Designing a nanobody against a staphylococcal sensor kinase domain

The target is a Staphylococcus protein containing a sensor histidine kinase NatK-like C-terminal domain.

Target sequence: MVPLKDSIQTNSFKINGIERLKIRELKGLLTTKIIQAQENKIRVSVEVPDEIDHISINMIDLSRMVGIILDNAIEASLEIEDPLIQIGFMKEENSVVIIIMNKCAKDIPKVHELFQESFSTKGNNRGLGLSTLKEISESKDNVLLDTVIENHYFIQKLEIINTNRKE

Starting nanobody, with both chains numbered sequentially rather than by an antibody scheme: EVQLVESGGGLVQPGGSLRLSCAASGRTSNVQAMGWFRQAPGKGRELVASISWYDGSTYYPDSVEGRFTISRDNAKRMVYLQMNSLRAEDTAVYYCAALAIYTLRDRTLYWGQGTQVTVSS

Co-folded model of the target and the binder:
């Protein structure tokens, strides 16, 4: 029987380069969320192609944004078969780009359903994460949050533009 | 913040046509859908058309299917509503709306100020 070996090899292959993330607090957050995801049978893929030892944002705000994004990716993944979360840290010329994407169920709410739902629940929109993620990302001139729903994936791209350097 | 500006409303006879336009500006990077809601006097606001920002897929409720067409121009950040075969019951204030998604649970609706459409003999 080979399924166990395949599972172990898949998991090992999908967590590549996390040691290149030289920011202790952020690595700790990722490790905690990866363990939480794996405890819920969610496959996790991590990619850090280049060494990252600095991101131009205070670590409390970054950890809050990344934590909220990961928590929502995990929550959304509890409802689907064979869930997958992919996490990437990409060092770009003038920024660090954090991409977190989760696999969506084939019957994931379509955009128009989210549209109608958002209207219907306007008065009950009390989630702390809702206010905090939007508030933090919009309060920083060098932070761009971009959200895309595409090809059965929910994709969040968090770009932190370097404030004083070209790389 | 997203700002939405509607235009194109007015008075039209039953059976006539109108084309509404909506210009979006500001921080539009998290906008996943745009659409049109309408509110008739004494009634609640209802969705009458929506369009996905990325793949262009559309939605219409039965009350307007086949008569209304939503379209977009990504380069101009514009959304249009072509309304054909207008009826008295289509009389309402029409609002452009944009749905920004930060997570599946963290969503914000932005609204324009509305444009009046009156269908009257």
């Amino acid at each position: 029987m080979v399924p166990l070996k395949d599972s172990i090899q898949t998991n090992s292959f999908k967590i590549n380069g996390i040691e290149r993330l030289k920011i202790r607090e952020l690595k700790g957050l990722l490790t905690t969320k990866i363990i939480q995801a794996q405890e819920n049978k969610i496959r996790v893929s991590v990619e850090v192609p280049d060494e990252i030892d600095h991101i131009s944002i205070n670590m409390i705000d970054l950890s809050r944004m990344v934590g909220i994004i990961l928590d929502n990716a995990i929550e959304a993944s509890l409802e689907i078969e064979d869930p997958l979360i992919q996490i990437g840290f990409m060092k770009e010329e003038n920024s660090v780009v954090i991409i977190i994407m989760n696999k969506c169920a084939k019957d994931i709410p379509k955009v128009h359903e989210l549209f109608q739902e958002s209207f219907s629940t306007k008065g009950n929109n009390r989630g702390l994460g809702l206010s905090t993620l939007k508030e933090i990302s919009e309060s920083k001139d060098n932070v761009l949050l971009d959200t895309v729903i595409e090809n059965h994936y929910f994709i969040q791209k968090l770009e932190i533009i370097n404030t004083n350097r070209k790389e | 913040e997203v700002q939405l500006v509607e235009s194109g409303g007015g008075l039209v006879q039953p059976g006539g046509s109108l084309r509404l336009s909506c210009a979006a500006s500001g921080r539009t990077s998290n906008v996943q859908a745009m659409g049109w809601f309408r509110q008739a006097p004494g009634k609640g606001r209802e969705l009458v058309a929506s369009i996905s920002w990325y793949d262009g897929s559309t939605y219409y409720p039965d009350s307007v299917e086949g008569r209304f067409t939503i379209s977009r121009d990504n380069a101009k950040r514009m959304v249009y509503l072509q309304m054909n075969s207008l009826r008295a019951e289509d009389t309402a204030v029409y609002y452009c709306a944009a749905l920004a998604i930060y997570t599946l649970r963290d969503r914000t609706l932005y609204w324009g100020q509305g444009t009046q459409v009156t269908v009257s003999s």

Every structure and outcome here is a computed prediction, and no affinity has been measured.

1. Does L99→E/R107→N improve binding, or is it a liability? In the binder's CDR3, L99 rests against target L114 and F115, while R107 touches L114, forms a salt bridge with E117 and hydrogen-bonds to S118. Prediction: It's a serious liability. No reliable complex emerges, so the starting design stays. Putting a carboxylate against a hydrophobic patch and removing a salt bridge could each be costly.

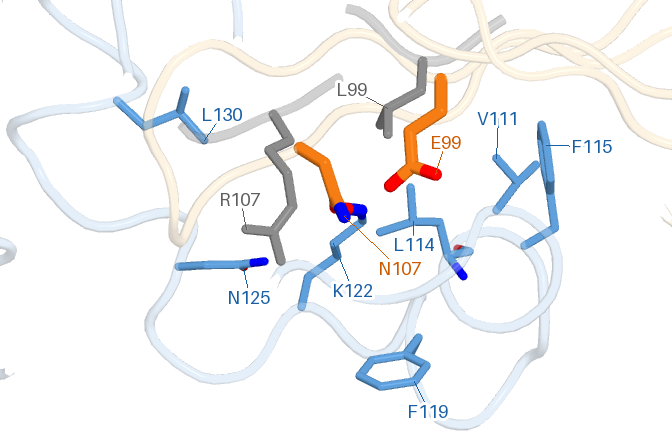
L99→E/R107→N near target L114, F115 and F119, with old side chains gray, new ones orange and target residues blue. In every panel, a dashed line is a polar contact in that particular model; the text goes by what most predictions agree on, which may be fewer bonds.

2. Would L99→T/R107→P strengthen the binder's grip? The same leucine and arginine are replaced, on the target helix carrying L114 and F115. Prediction: No, it weakens the grip. Again the binder has no dependable placement. Threonine offers less hydrophobic surface, and proline stiffens the backbone and cannot pair with target E117, but their effects can't be separated.

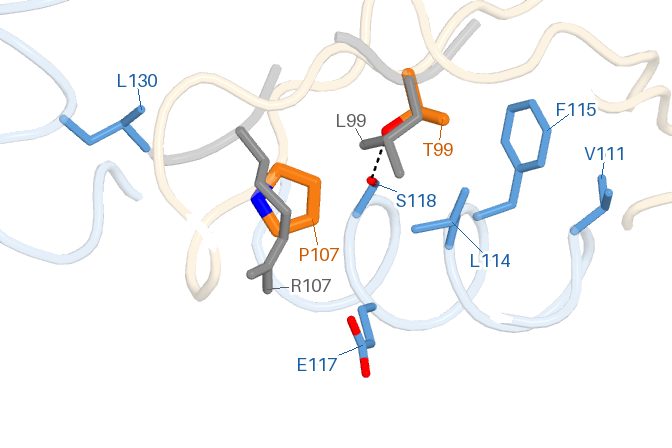
L99→T/R107→P beside target L114, F115, E117 and S118.

3. Does the T103→S/R105→E variant bind more tightly than the best design so far? In CDR3, T103 lies against target N72, and R105 forms a salt bridge with target E75. Prediction: No, binding is essentially unchanged, and neither substitution is kept. S103 only grazes target N72 and F154, and E105 sits near the like charge of E75. Binder S29 gains a contact with target D146. That a charge reversal passes so quietly suggests this salt bridge contributes little here.

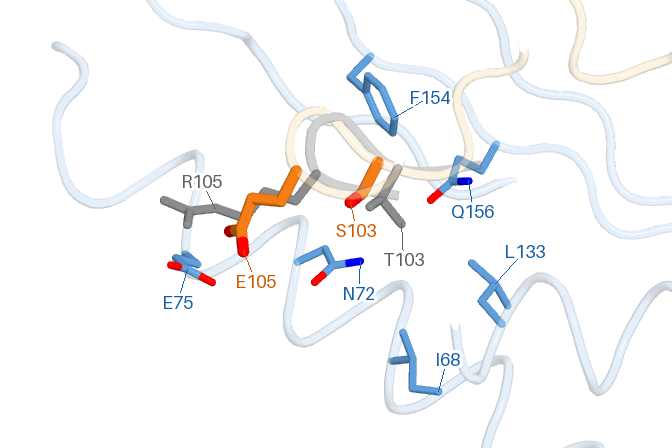
T103→S/R105→E with target N72, E75 and F154.

4. Is Y102→E/L104→F deleterious to binding? Binder Y102 nestles among target L133, K134 and L145, hydrogen-bonds to E138 and, through its backbone, to Q156. Binder L104 touches target F154. Prediction: Yes, strongly deleterious, with no convincing bound structure. Glutamate would replace a well-packed ring with a negative charge near target E138, although the bulkier F104 may share the blame.

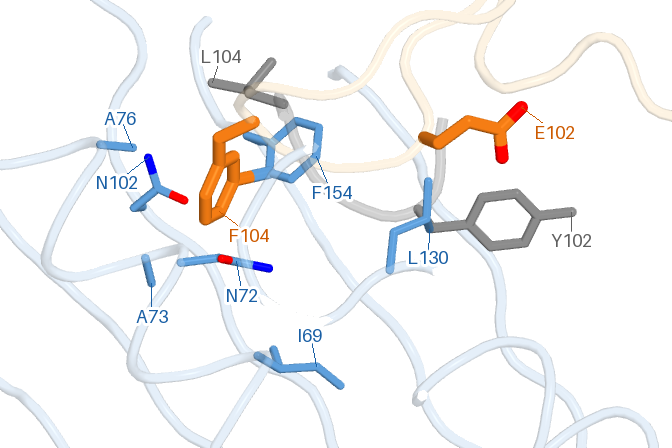
Y102→E/L104→F near target N72, L130 and F154.

5. Does R27→K/S29→A/L99→F help binding or hinder it? In CDR1, R27 leans on target E138 and S29 hydrogen-bonds to the backbone of target L145. Binder L99 covers target L114 and F115. Prediction: It hinders binding, and the complex becomes too uncertain to read. Lysine offers fewer hydrogen-bonding options than arginine, alanine lacks the hydroxyl and phenylalanine needs more room. Any of these could matter.

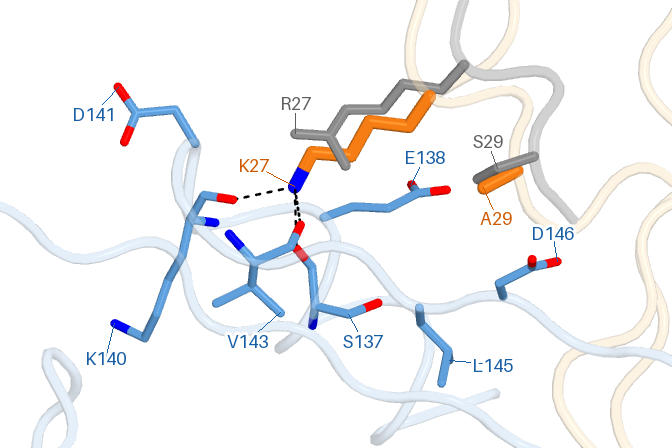
R27→K/S29→A beside target E138, L145 and D146.

6. Would S29→G/Y54→R tighten the hold on the target? Binder S29 bonds to the backbone of target L145, and Y54 in CDR2 lies against V148 on the same strand. Prediction: Yes, it strengthens binding, and this becomes the best design so far. G29 makes a backbone-to-backbone hydrogen bond with target T147, while R54 keeps the V148 contact. Binder R27 gains a bond to the backbone of target S137, and R107 loses its bond to S118. Glycine may let CDR1 settle closer to the strand, and arginine may suit its acidic surroundings, but neither is tested alone.

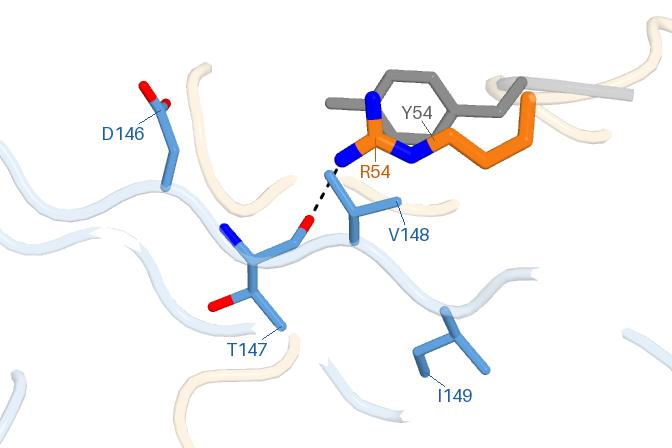
Y54→R alongside target D146, T147, V148 and I149.

7. Does the L104→P variant bind more tightly than the best design so far? The CDR3 leucine touches target F154. Prediction: Yes, it binds more tightly, and P104 is carried forward with G29 and R54. The proline contacts both N72 and F154 of the target. In CDR2, S52 now meets target V111, and R54 trades V148 for a hydrogen bond to the P109 backbone. Proline's compact ring probably fits between helix and strand while steadying the loop.

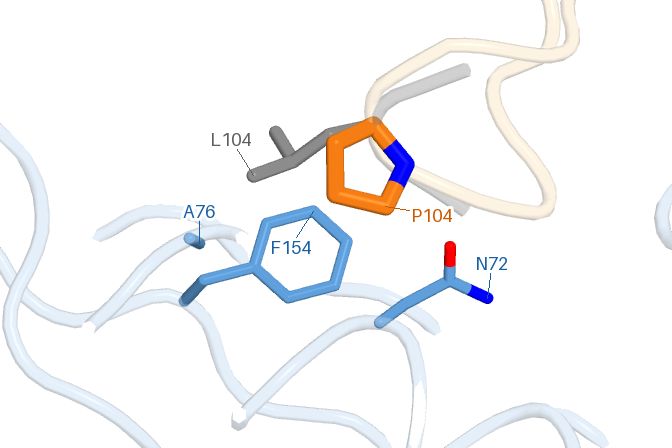
L104→P with target N72, A76 and F154.

8. Is G29→N/D106→E harmful to binding? Binder G29 pairs with the backbone of target T147, while D106 in CDR3 has no consistent partner. Prediction: Yes, it is harmful, and the pair is dropped. N29 and E106 bond to the backbones of target L145 and L133 respectively, and binder R54 gains a salt bridge with D146. However, the glycine's pairing disappears, as do binder N30's hydrogen bonds to target T147. The new contacts apparently don't compensate for that disturbance along the strand.

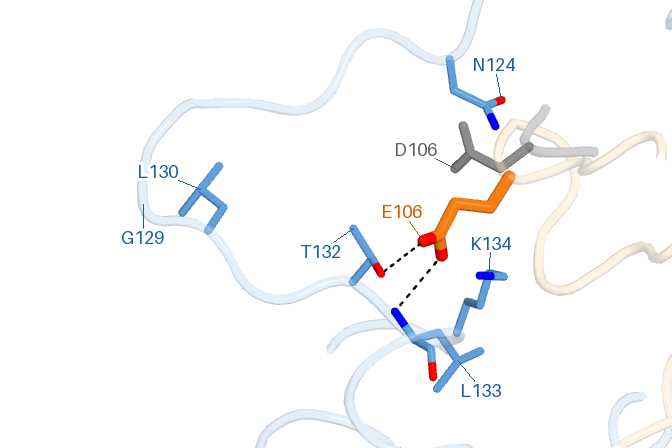
D106→E near target L130, L133 and K134.

9. Does R27→H/R105→V improve binding, or is it a liability? Binder R27 now hydrogen-bonds to the backbones of target S137, K140 and V143 and rests on E138, while R105 pairs with target E75. Prediction: It's a major liability. H27 keeps only the E138 contact, and V105 finds no lasting partner. Histidine probably cannot reproduce arginine's reach and fan of hydrogen-bond donors. Since design 3 tolerated losing R105, position 27 is the likelier cause.

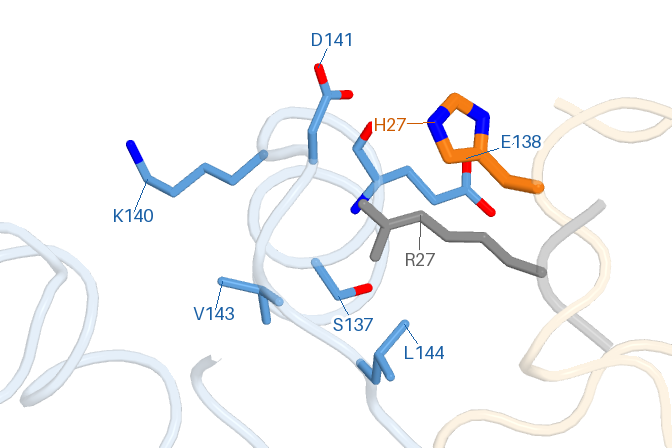
R27→H beside target S137, E138, K140 and V143.

10. Would S52→D strengthen the grip? This CDR2 serine sits against target V111. Prediction: No, binding stays roughly where it was, so serine remains. D52 keeps the V111 contact, and binder Q32 picks up target I149. The aspartate seems to fit, but it has no charged partner in this arrangement.

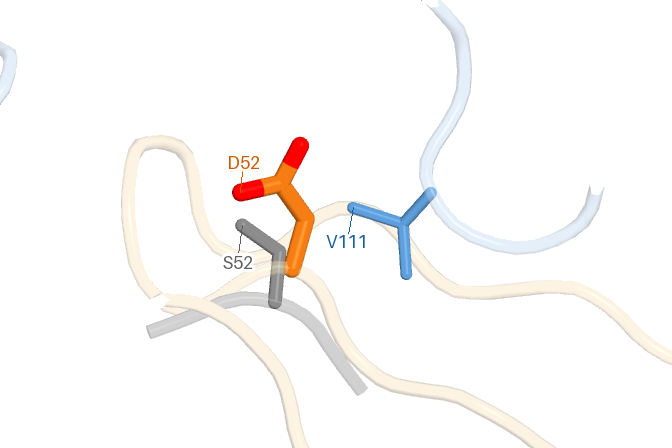
S52→D next to target V111.

11. Does the Y59→T/Y102→L variant bind more tightly than the best design so far? Y59 in CDR2 rests on target H112. Binder Y102 contacts target K134 and hydrogen-bonds to E138 and Q156. Prediction: No, binding is much weaker, and no trustworthy complex forms. Both tyrosines give way to smaller, nonaromatic residues. Together with design 4, this hints that position 102 needs its ring and hydroxyl, though both designs carry a second substitution.

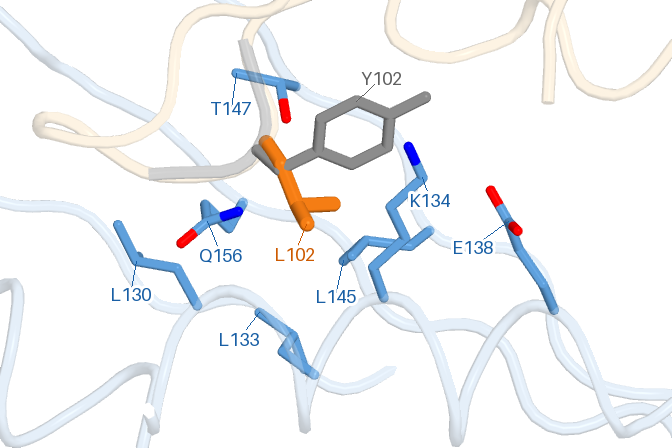
Y102→L among target L133, K134, E138 and Q156.

12. Is A33→E/S52→N deleterious to binding? A33 in CDR1 touches target V111 and F115, and binder S52 also touches V111. Prediction: Yes, deleterious. E33 lies against target V111, H112 and F115, while N52 scarcely reaches V111. Binder R54 loses its contacts with target P109 and I149, bonding to the T147 backbone instead. The likely cost is a carboxylate on a largely hydrophobic surface without a salt bridge.

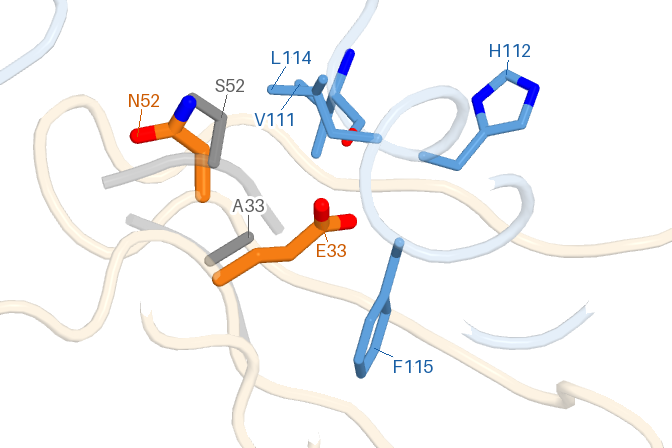
A33→E/S52→N facing target V111, H112 and F115.

13. Is G29→K a gain for binding or a loss? The binder's glycine pairs backbone to backbone with target T147. Prediction: It's a large loss. K29 lies against target D146, and binder R54 gains a salt bridge to that aspartate, but the T147 pairing goes. So do binder R27's bonds to target S137 and K140. A long side chain here seems to pull CDR1 out of position, even when its charge suits the neighborhood.

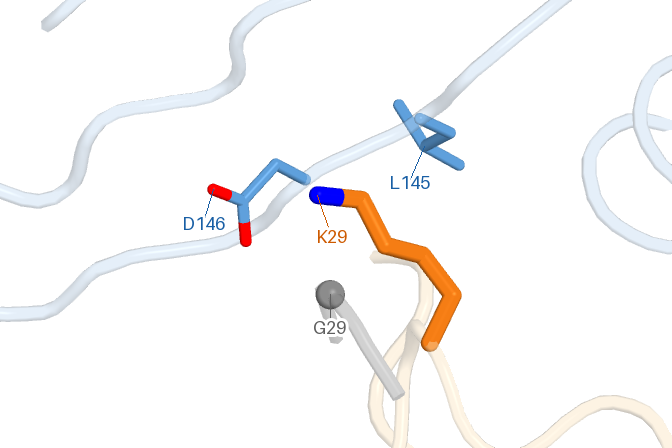
G29→K beside target L145 and D146.

14. Would G29→L/A33→E/M34→V strengthen the binder's hold? Within CDR1, G29 bonds to target T147, A33 touches V111 and F115, and M34 just brushes F115. Prediction: No, it weakens the hold greatly. L29 contacts target L144 in place of the T147 bond, E33 again meets V111, H112 and F115, and V34 remains marginal. Binder S52 and R54 lose contacts too. The suspected problems of designs 12 and 13 probably recur together.

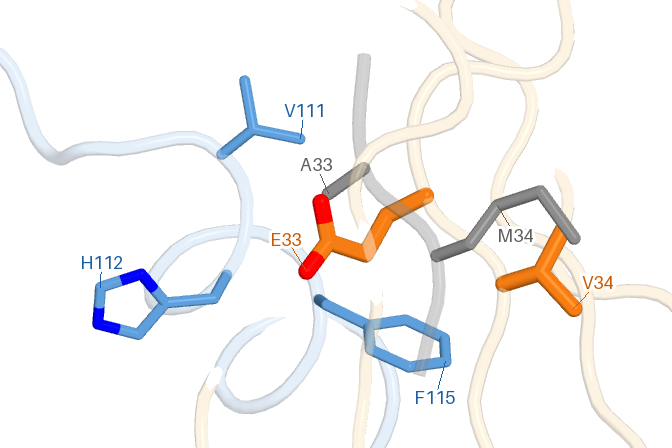
A33→E/M34→V near target V111, H112 and F115.

15. Does the R107→F variant bind more tightly than the best design so far? This CDR3 arginine forms a salt bridge with target E117. Prediction: No, binding is weaker. F107 settles against target L114 and its backbone bonds to N125, while binder R54 swaps P109 for V148. The new packing apparently does not repay the lost salt bridge, which fits the setbacks in designs 1 and 2.

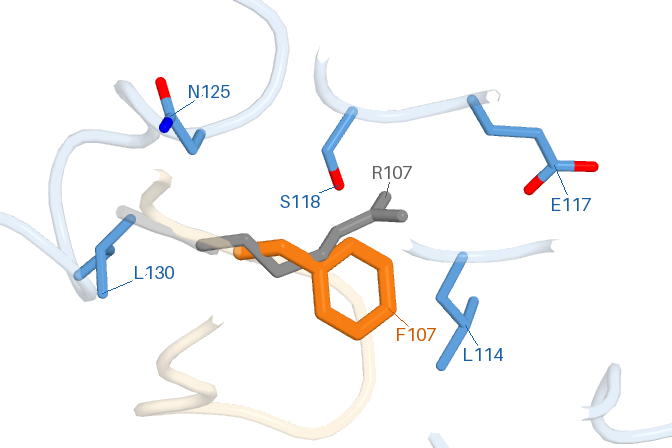
R107→F with target L114, E117 and N125.

16. Is A33→E/I51→G/S52→D deleterious to binding? Binder A33 touches target V111 and F115, S52 touches V111, and I51 in CDR2 has no regular contact with the target. Prediction: No, it is advantageous, and all three substitutions are kept. The binder shifts, and D52 and D55 both form salt bridges with target K110. E33 lies against K110 and V111 and hydrogen-bonds to the V111 backbone. In exchange, binder S50 and L99 leave target F115, and R54 sits near K110's like charge. G51 touches nothing but may loosen CDR2. Since D52 alone was neutral and E33 fared poorly in other combinations, the gain probably depends on the substitutions acting together.

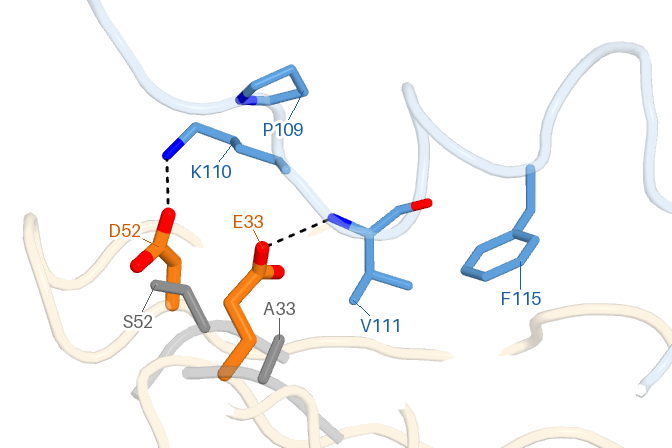
A33→E/S52→D with target K110, V111 and F115.

17. Does E33→V improve binding, or is it a liability? The binder's glutamate contacts target K110 and V111 and bonds to the V111 backbone. Prediction: It's a severe liability, so glutamate stays. V33 meets target V111 and F115, the binder shifts again, and both D52 and D55 lose their salt bridges to K110. E33 therefore appears to hold the arrangement that lets these aspartates reach the lysine.

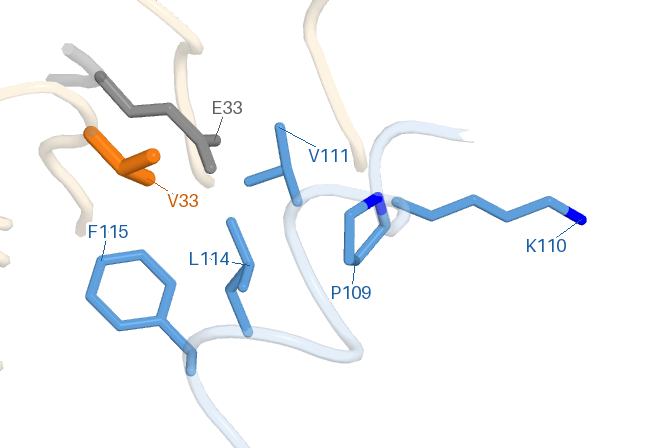
E33→V near target K110, V111 and F115.

The best design overall is design 16, carrying S29→G/A33→E/I51→G/S52→D/Y54→R/L104→P. It is predicted to bind far better than the starting nanobody, with moderate confidence in the modelled interface.

Final sequence: EVQLVESGGGLVQPGGSLRLSCAASGRTGNVQEMGWFRQAPGKGRELVASGDWRDGSTYYPDSVEGRFTISRDNAKRMVYLQMNSLRAEDTAVYYCAALAIYTPRDRTLYWGQGTQVTVSS

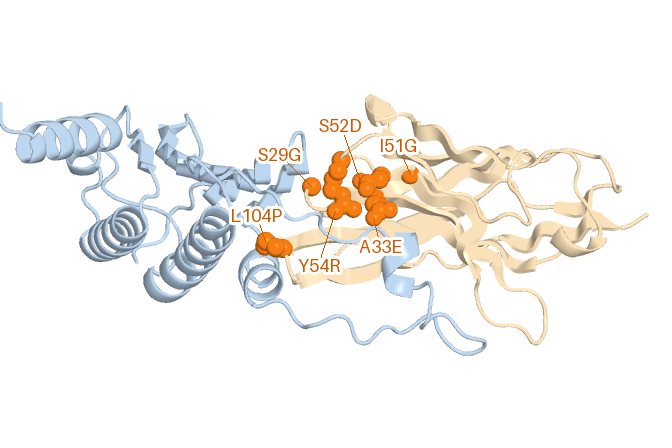
The final complex, with the target pale blue, the binder pale orange and side chains that differ from the start as orange spheres.

So what does this target want from a binder? Along its L145–I149 strand, the predictions favor close backbone contact, with glycine at binder position 29 and hydrogen bonds from N30 and Q32. They also favor arginine at 27, reaching the backbones of target S137, K140 and V143. Bulky residues at 29 look best avoided.

Around target K110, the predictions favor an acidic cluster of binder E33, D52 and D55, seen with glycine at 51. Treat this as a package: glutamate at 33 appears only in poorer designs without those partners, while valine there breaks up the finished arrangement.

In CDR3, the predictions favor compact proline at 104 against target N72 and F154, and arginine at 107 near L114 and E117. Leucine at 99 on the hydrophobic helix and tyrosine at 102 beside target K134 also look worth keeping, though they were only replaced alongside other residues. Positions 103 and 105 seem more forgiving. Above all, avoid trading CDR1's hydrogen-bond network for extra side-chain contacts, an exchange that repeatedly accompanies weaker predicted binding.